Nanobody designs against a bacterial methyltransferase

The target is a bacterial methyltransferase, or possibly one domain of it.

Target sequence: MRKYSGTSGQGLIISSPAALKYLRPELSEVEIVDVLSDLKHRIFPRPFERLNPLRGRDGLVGVEIGVCGGEHALSLHRILTPARLYCIDPYSLYGEYDEGKNHYGVDQAPLHVAEISARELLADYAGQTVWIRKTSADAAKDINEPLDFVYVDGNHAEQFVREDIRNYWPLVKRGGVLGGHDFYNGFQSEHDGVIAAAMSFAIENKLSLKVELPDWWIVKP

Starting nanobody, numbered sequentially along the chain: EVQLVESGGGLVQPGGSLRLSCAASGFTFSAYAMAWFRQAPGKEREGVSGILLGTGVTYYADSVKGRFTISSDNAKNTVYLQMNSLRPEDTAVYYCARLETFRPSGVRPEDADYWGKGTLVTVSS

Predicted starting complex, target first:
Amino acid sequence: MRKYSGTSGQGLIISSPAALKYLRPELSEVEIVDVLSDLKHRIFPRPFERLNPLRGRDGLVGVEIGVCGGEHALSLHRILTPARLYCIDPYSLYGEYDEGKNHYGVDQAPLHVAEISARELLADYAGQTVWIRKTSADAAKDINEPLDFVYVDGNHAEQFVREDIRNYWPLVKRGGVLGGHDFYNGFQSEHDGVIAAAMSFAIENKLSLKVELPDWWIVKP
Amino acid sequence: EVQLVESGGGLVQPGGSLRLSCAASGFTFSAYAMAWFRQAPGKEREGVSGILLGTGVTYYADSVKGRFTISSDNAKNTVYLQMNSLRPEDTAVYYCARLETFRPSGVRPEDADYWGKGTLVTVSS
Repeated sequence: MRKYSGTSGQGLIISSPAALKYLRPELSEVEIVDVLSDLKHRIFPRPFERLNPLRGRDGLVGVEIGVCGGEHALSLHRILTPARLYCIDPYSLYGEYDEGKNHYGVDQAPLHVAEISARELLADYAGQTVWIRKTSADAAKDINEPLDFVYVDGNHAEQFVREDIRNYWPLVKRGGVLGGHDFYNGFQSEHDGVIAAAMSFAIENKLSLKVELPDWWIVKP
Repeated sequence: EVQLVESGGGLVQPGGSLRLSCAASGFTFSAYAMAWFRQAPGKEREGVSGILLGTGVTYYADSVKGRFTISSDNAKNTVYLQMNSLRPEDTAVYYCARLETFRPSGVRPEDADYWGKGTLVTVSS
């Protein structure tokens, strides 16, 4: 909501292509889809926590892979009230690089600002937050307890989403939930990797994949 | 259909070695944990060793640490248990299992969702 909070503490939600086209007539049809998708990304609570079957239970242990500015981690704290939330983000370009893609203008300074913002935003939940400033693969080795939920929002490339599912699925309890963000085809094809990873895992293992854009999740049977 | 097939059991003298194999199929192998359990006559099934196939993190029961090694060949969807310095009290039916939840502090039968049929290991002179 911070990106779109143009009024004093209230977010403005544009949910209609027609309304957006009226307000921003210069946007192409593709650009309208991208703007509406981006606005849904900033609407909290996200479908993952809002529709989570674990909602209302005490003692939940969760993981968020890819924390950035901490806005979704705050939503997870508010809606699922976990006793412990592992917040996993290396806050470095090393974990953010996609081979063959150019990240001109992306440097460590914006990630450092995001890290500071996340720690400040989550200050009221410091007693329930465990920071792991590592890649998701390395962080998986530091988790010594079963998990109730995992939210994948790190690198969107198919191979990295597959790796996150592979590394965290075995830690999830029966009845626990593994899901993530960016389940859509958009202007940038990199989001196709999330769809491919999540759908193939579900099909291969005969699991029920649930989707409420922009989120996806699987309840462990 | 998930299938787990153990092999490599047999009769061995105390101090000897055996290598058990578990061939797995019907699931995304590297996205799970696998474990070996054993059941001696008149006793409850107990966890022996476990492995997270994606990360290589392992667990060993205290009674087998230093003597047994769990490993995998992910290309062959196969888990191994190398058993060295075998003792008569290691005599049991050994079961391969897929764990639905891996607990780094120990493997429990109630965390397994699929089981092999078992392979008998007898340690006797």

All structures and binding effects described here are computer predictions rather than measurements.

The first design carries V57I in CDR2, where the valine rests against the target's K141. In simulations of the complex, the variant is predicted to bind less favorably than the starting nanobody, which remains the current lead. No reliable pose emerges, so crowding by the extra methylene is only a guess.

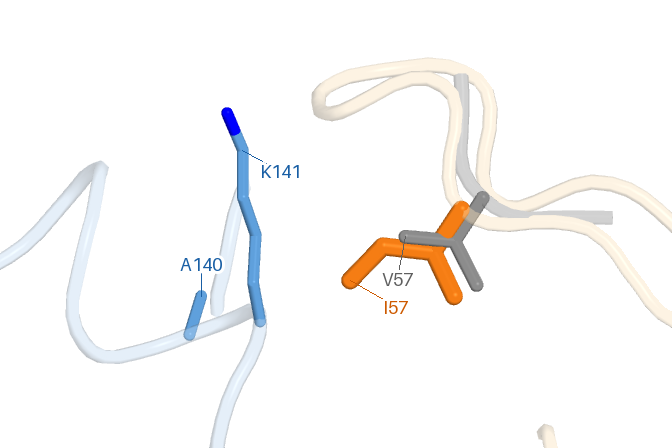
V57I beside target A140 and K141, with the old side chain in gray, the new one in orange and target residues in blue. Throughout, dashed lines are the polar contacts of just the one model drawn; the description keeps to bonds found in a majority of the models.

The next design combines S30W in CDR1 with T101V in CDR3. S30 touches the target's R166, while T101 lies against target P146 and hydrogen-bonds to the backbone of V172. As a result of the pair, predicted affinity decreases. The binding mode is uncertain. Tryptophan adds considerable bulk and valine lacks threonine's hydroxyl, so either could be responsible.

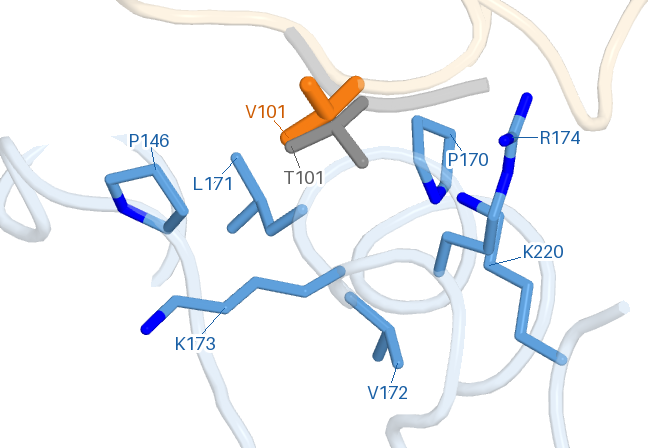
T101V with nearby target residues, including P146, V172 and K173.

R103I replaces a CDR3 arginine that leans on the target's P146. The prediction for R103I: a worse binder. The model cannot place the nanobody with confidence, and the one original contact does not explain why.

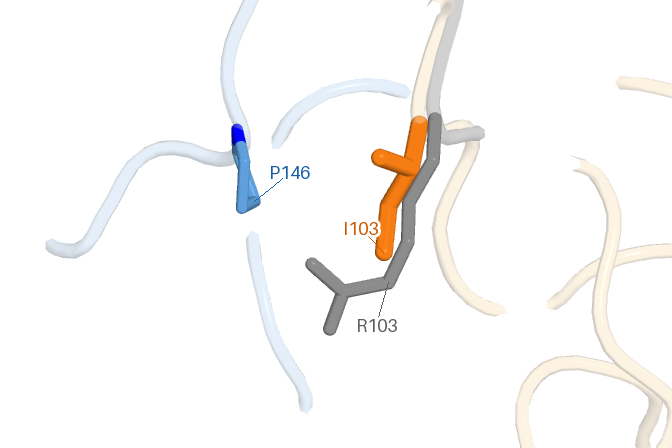
R103I next to target P146.

T101Y changes only the threonine that meets target P146 and V172. Following this mutation, the modelled complex is less stable. It has no dependable pose. Tyrosine has a hydroxyl, but probably holds it too far out to keep the bond to the V172 backbone. Both substitutions tried here are consistent with a need for a short, polar side chain.

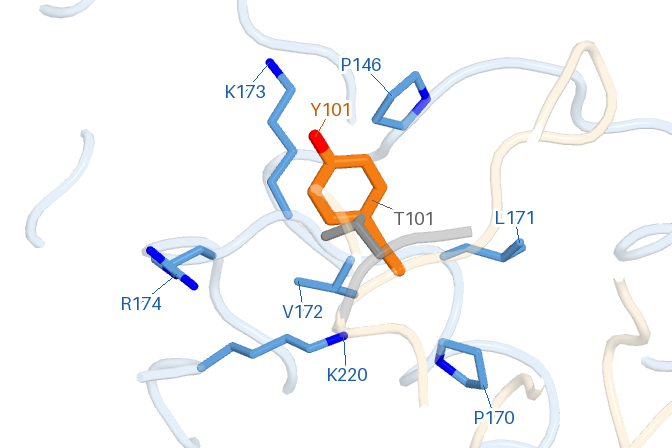
T101Y among target residues including P146, L171 and V172.

P104L replaces the CDR3 proline that sits against N144 in a target loop. From simulations, the variant is expected to bind less favorably than the current lead. Its placement is unresolved. Proline restricts the backbone, so leucine may leave CDR3 less well shaped for this surface.

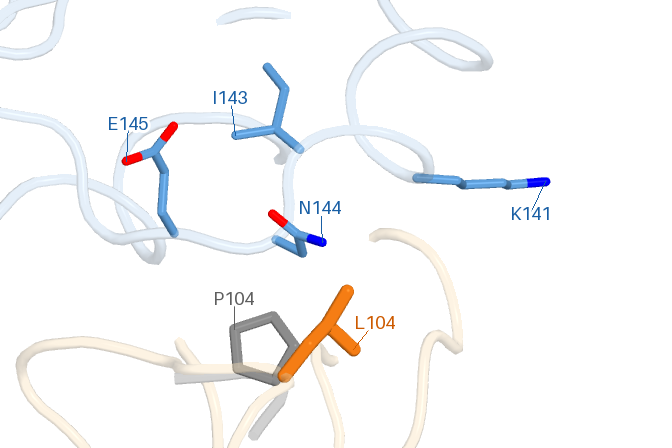
P104L near target K141, I143, N144 and E145.

V57A shortens the valine that contacts the target's K141. As a result, computed affinity decreases. Again there is no trustworthy pose. With both a larger and a smaller side chain faring worse, valine may be about the size that suits the lysine's hydrocarbon stem.

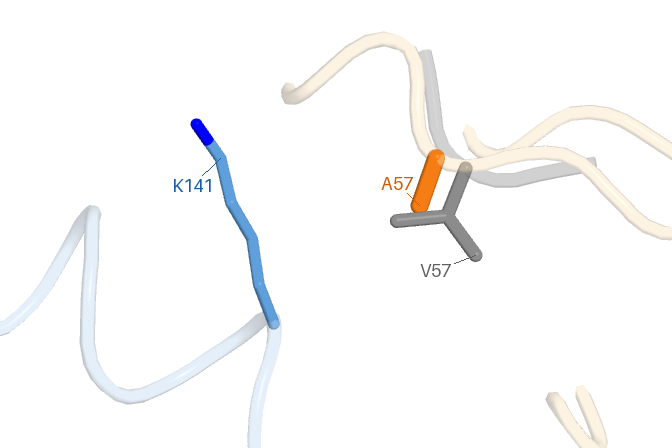
V57A beside target K141.

A33I in CDR1 comes together with F102G in CDR3. A33 only grazes the target's P170, whereas F102 rests on target L171 and forms a backbone-to-backbone hydrogen bond with P170. The prediction for the pair: a worse binder. No convincing complex is found. Glycine removes the ring and loosens the loop, and isoleucine may crowd its neighbors, but their effects cannot be separated. The starting nanobody is still the current lead.

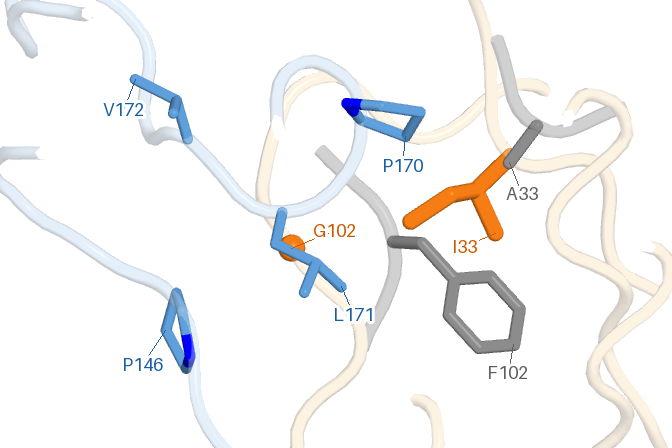
F102G and A33I with target P146, P170, L171 and V172.

L52N changes a CDR2 leucine that lies against P170 in a target helix. Following L52N, the predicted complex is far more stable, and this design becomes the current lead. Asparagine keeps the P170 contact, and the binder's F102 now presses on that proline too. The slightly smaller, polar side chain may let CDR2 and CDR3 settle more closely around it, although these modest contact changes hardly explain so large a gain.

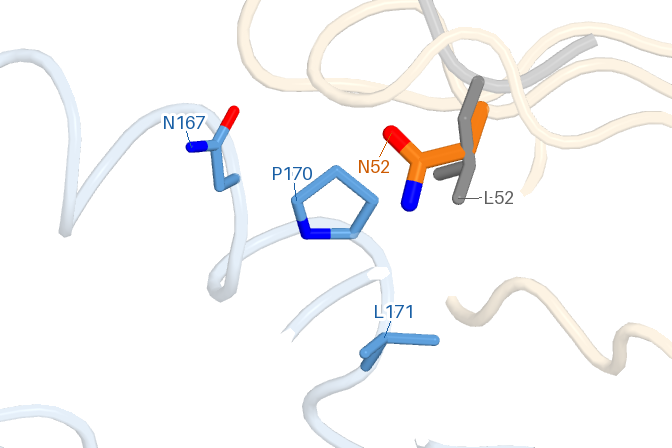
L52N near target N167, P170 and L171.

The next design adds A31G and R103I to the current lead, in which CDR1's A31 touches target F201 and R103 touches target P146. In simulations, this variant is predicted to bind more favorably, and both mutations are carried forward. G31 only brushes target R166, W169, P170 and F201, while I103 lies along the target loop at N144, E145 and P146. The binder's T28 gains a contact with F201, and F102 loses its side-chain packing on P170. Removing a methyl may let CDR1 reseat, and isoleucine may cover the loop better, but neither can take the credit alone. R103I fared worse in the starting nanobody, so its effect may depend on the residues around it.

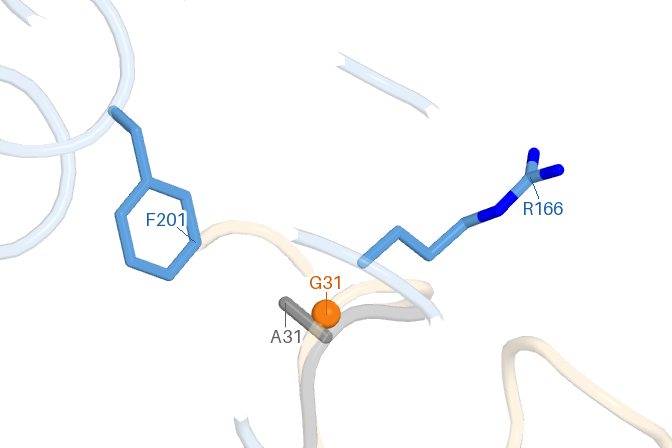
A31G with target R166 and F201.

D113L replaces a CDR3 aspartate that has no consistent contact with the target. As a result of D113L, predicted affinity increases, giving a new current lead. Leucine settles against the target's R174, and the binder's T101 picks up a contact with target K173. The salt bridge between binder E100 and R174 disappears. Nonpolar contact with the arginine's long side chain plausibly makes up for that exposed charge pair.

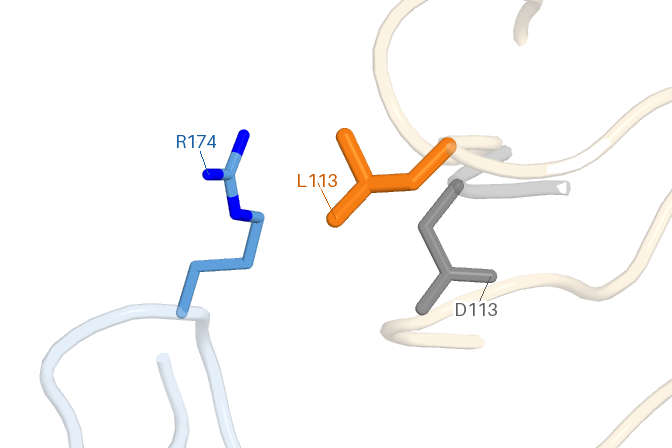
D113L beside target R174.

Y32H alters a CDR1 tyrosine that hydrogen-bonds to target W169 and nestles against both W169 and N205. The prediction for Y32H: a worse binder, so the tyrosine stays. Histidine hydrogen-bonds to N205 but loses W169, and the binder's T28 comes away from target F201. A new bond from binder N52 to the backbone of target N167 does not compensate. The smaller ring probably cannot span the two target helices as tyrosine does.

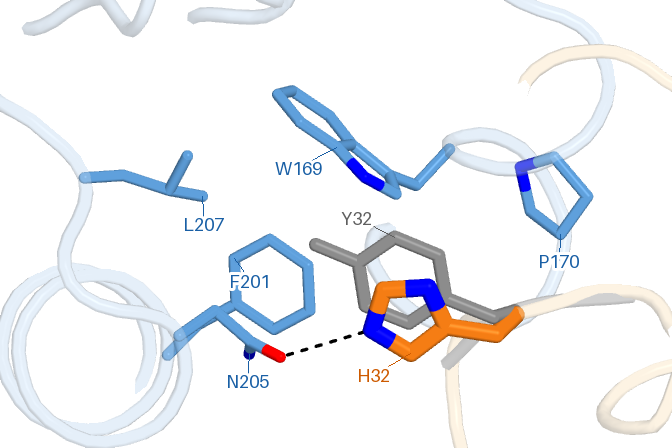
Y32H among target residues including W169, F201 and N205.

N52Y puts an aromatic ring in place of the asparagine that touches the target's P170. Following N52Y, the modelled complex is far less stable than the current lead's. Tyrosine still meets P170, but the nanobody shifts. Its T28 loses the contact with target F201, the hydrogen bond to E204 and the backbone hydrogen bond to N205. Leucine, asparagine and tyrosine all reach the proline, so the difference likely lies in whether the rest of the interface can stay seated around them.

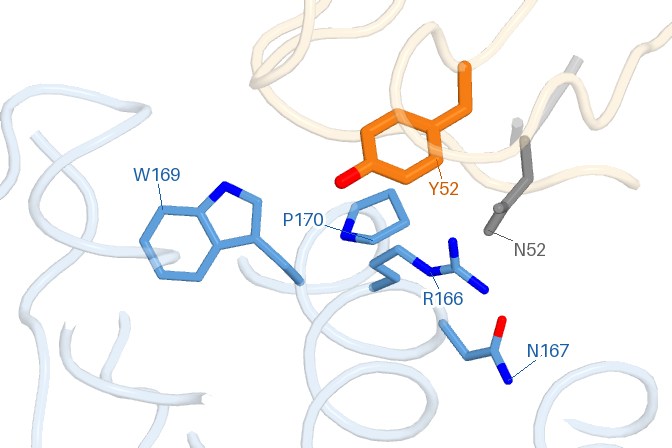
N52Y with target R166, N167, W169 and P170.

E100M changes a CDR3 glutamate that rests on target R174 and hydrogen-bonds through its backbone to K220, on a target strand. In simulations, the variant is predicted to bind far less favorably than the current lead. The nanobody moves, and methionine finds no lasting contact. Binder T101 no longer lies against target V172 and K173, and L113 leaves R174. Even without a salt bridge, the negative charge may help hold CDR3 by this basic patch.

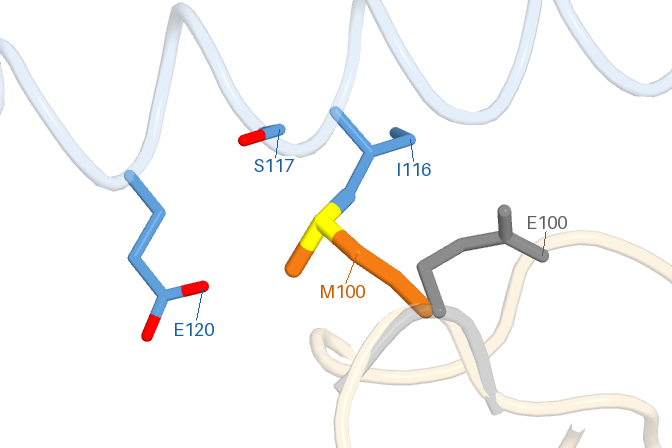
E100M in an overlay of the old binder on the variant's pose, with target I116, S117 and E120.

E100W substitutes tryptophan for the same glutamate, which in the current lead contacts target R174 and K220. As a result, computed affinity decreases sharply. No credible pose is obtained. Both a flexible and a bulky nonpolar replacement fare badly, which suggests that the glutamate's charge or polarity matters.

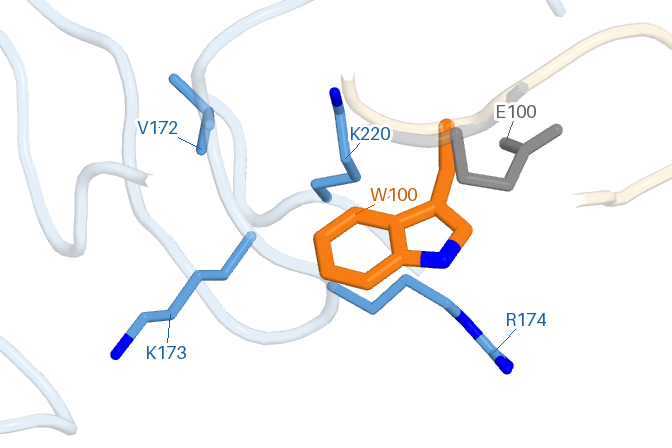
E100W laid onto the current lead's pose, with target V172, K173, R174 and K220.

The best design overall carries A31G, L52N, R103I and D113L. It is predicted to bind far better than the starting nanobody, and its interface is modelled with confidence.

Its sequence: EVQLVESGGGLVQPGGSLRLSCAASGFTFSGYAMAWFRQAPGKEREGVSGINLGTGVTYYADSVKGRFTISSDNAKNTVYLQMNSLRPEDTAVYYCARLETFIPSGVRPEDALYWGKGTLVTVSS

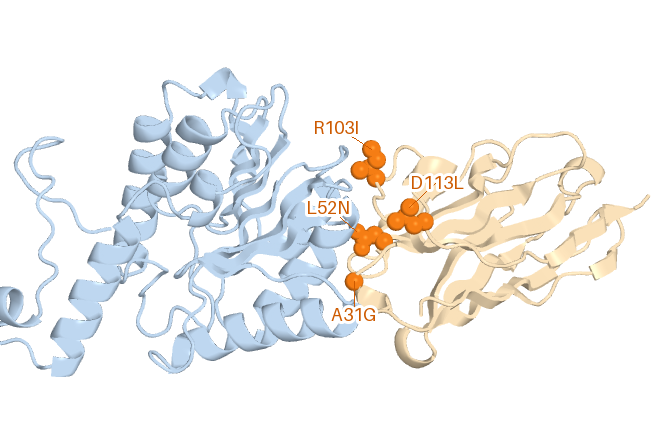
The whole complex, with the target in pale blue, the binder in pale orange and the side chains that differ from the start as orange spheres.

For this target, the predictions favor a binder that holds the helices around W169 and N205 together with the neighboring loops. In CDR1, that means a tyrosine at 32 reaching target W169 and N205, alongside T28, never itself varied, which meets F201 and hydrogen-bonds to E204 and N205. In CDR2, they favor a compact, polar asparagine at 52 against target P170, and valine at 57 beside K141.

In CDR3, the predictions favor glutamate at 100 by target R174 and K220, a short hydroxyl-bearing side chain at 101 for the V172 backbone, proline at 104 against N144, and a nonpolar leucine at 113 against R174. F102, with its backbone bond to target P170, is worth keeping, though it was only replaced as part of a pair. G31 and I103 are supported only together, in designs that already have N52. The changes to avoid are aromatic bulk at binder positions 52 and 101, nonpolar replacements for E100, histidine at 32, leucine at 104, and resizing V57 in either direction.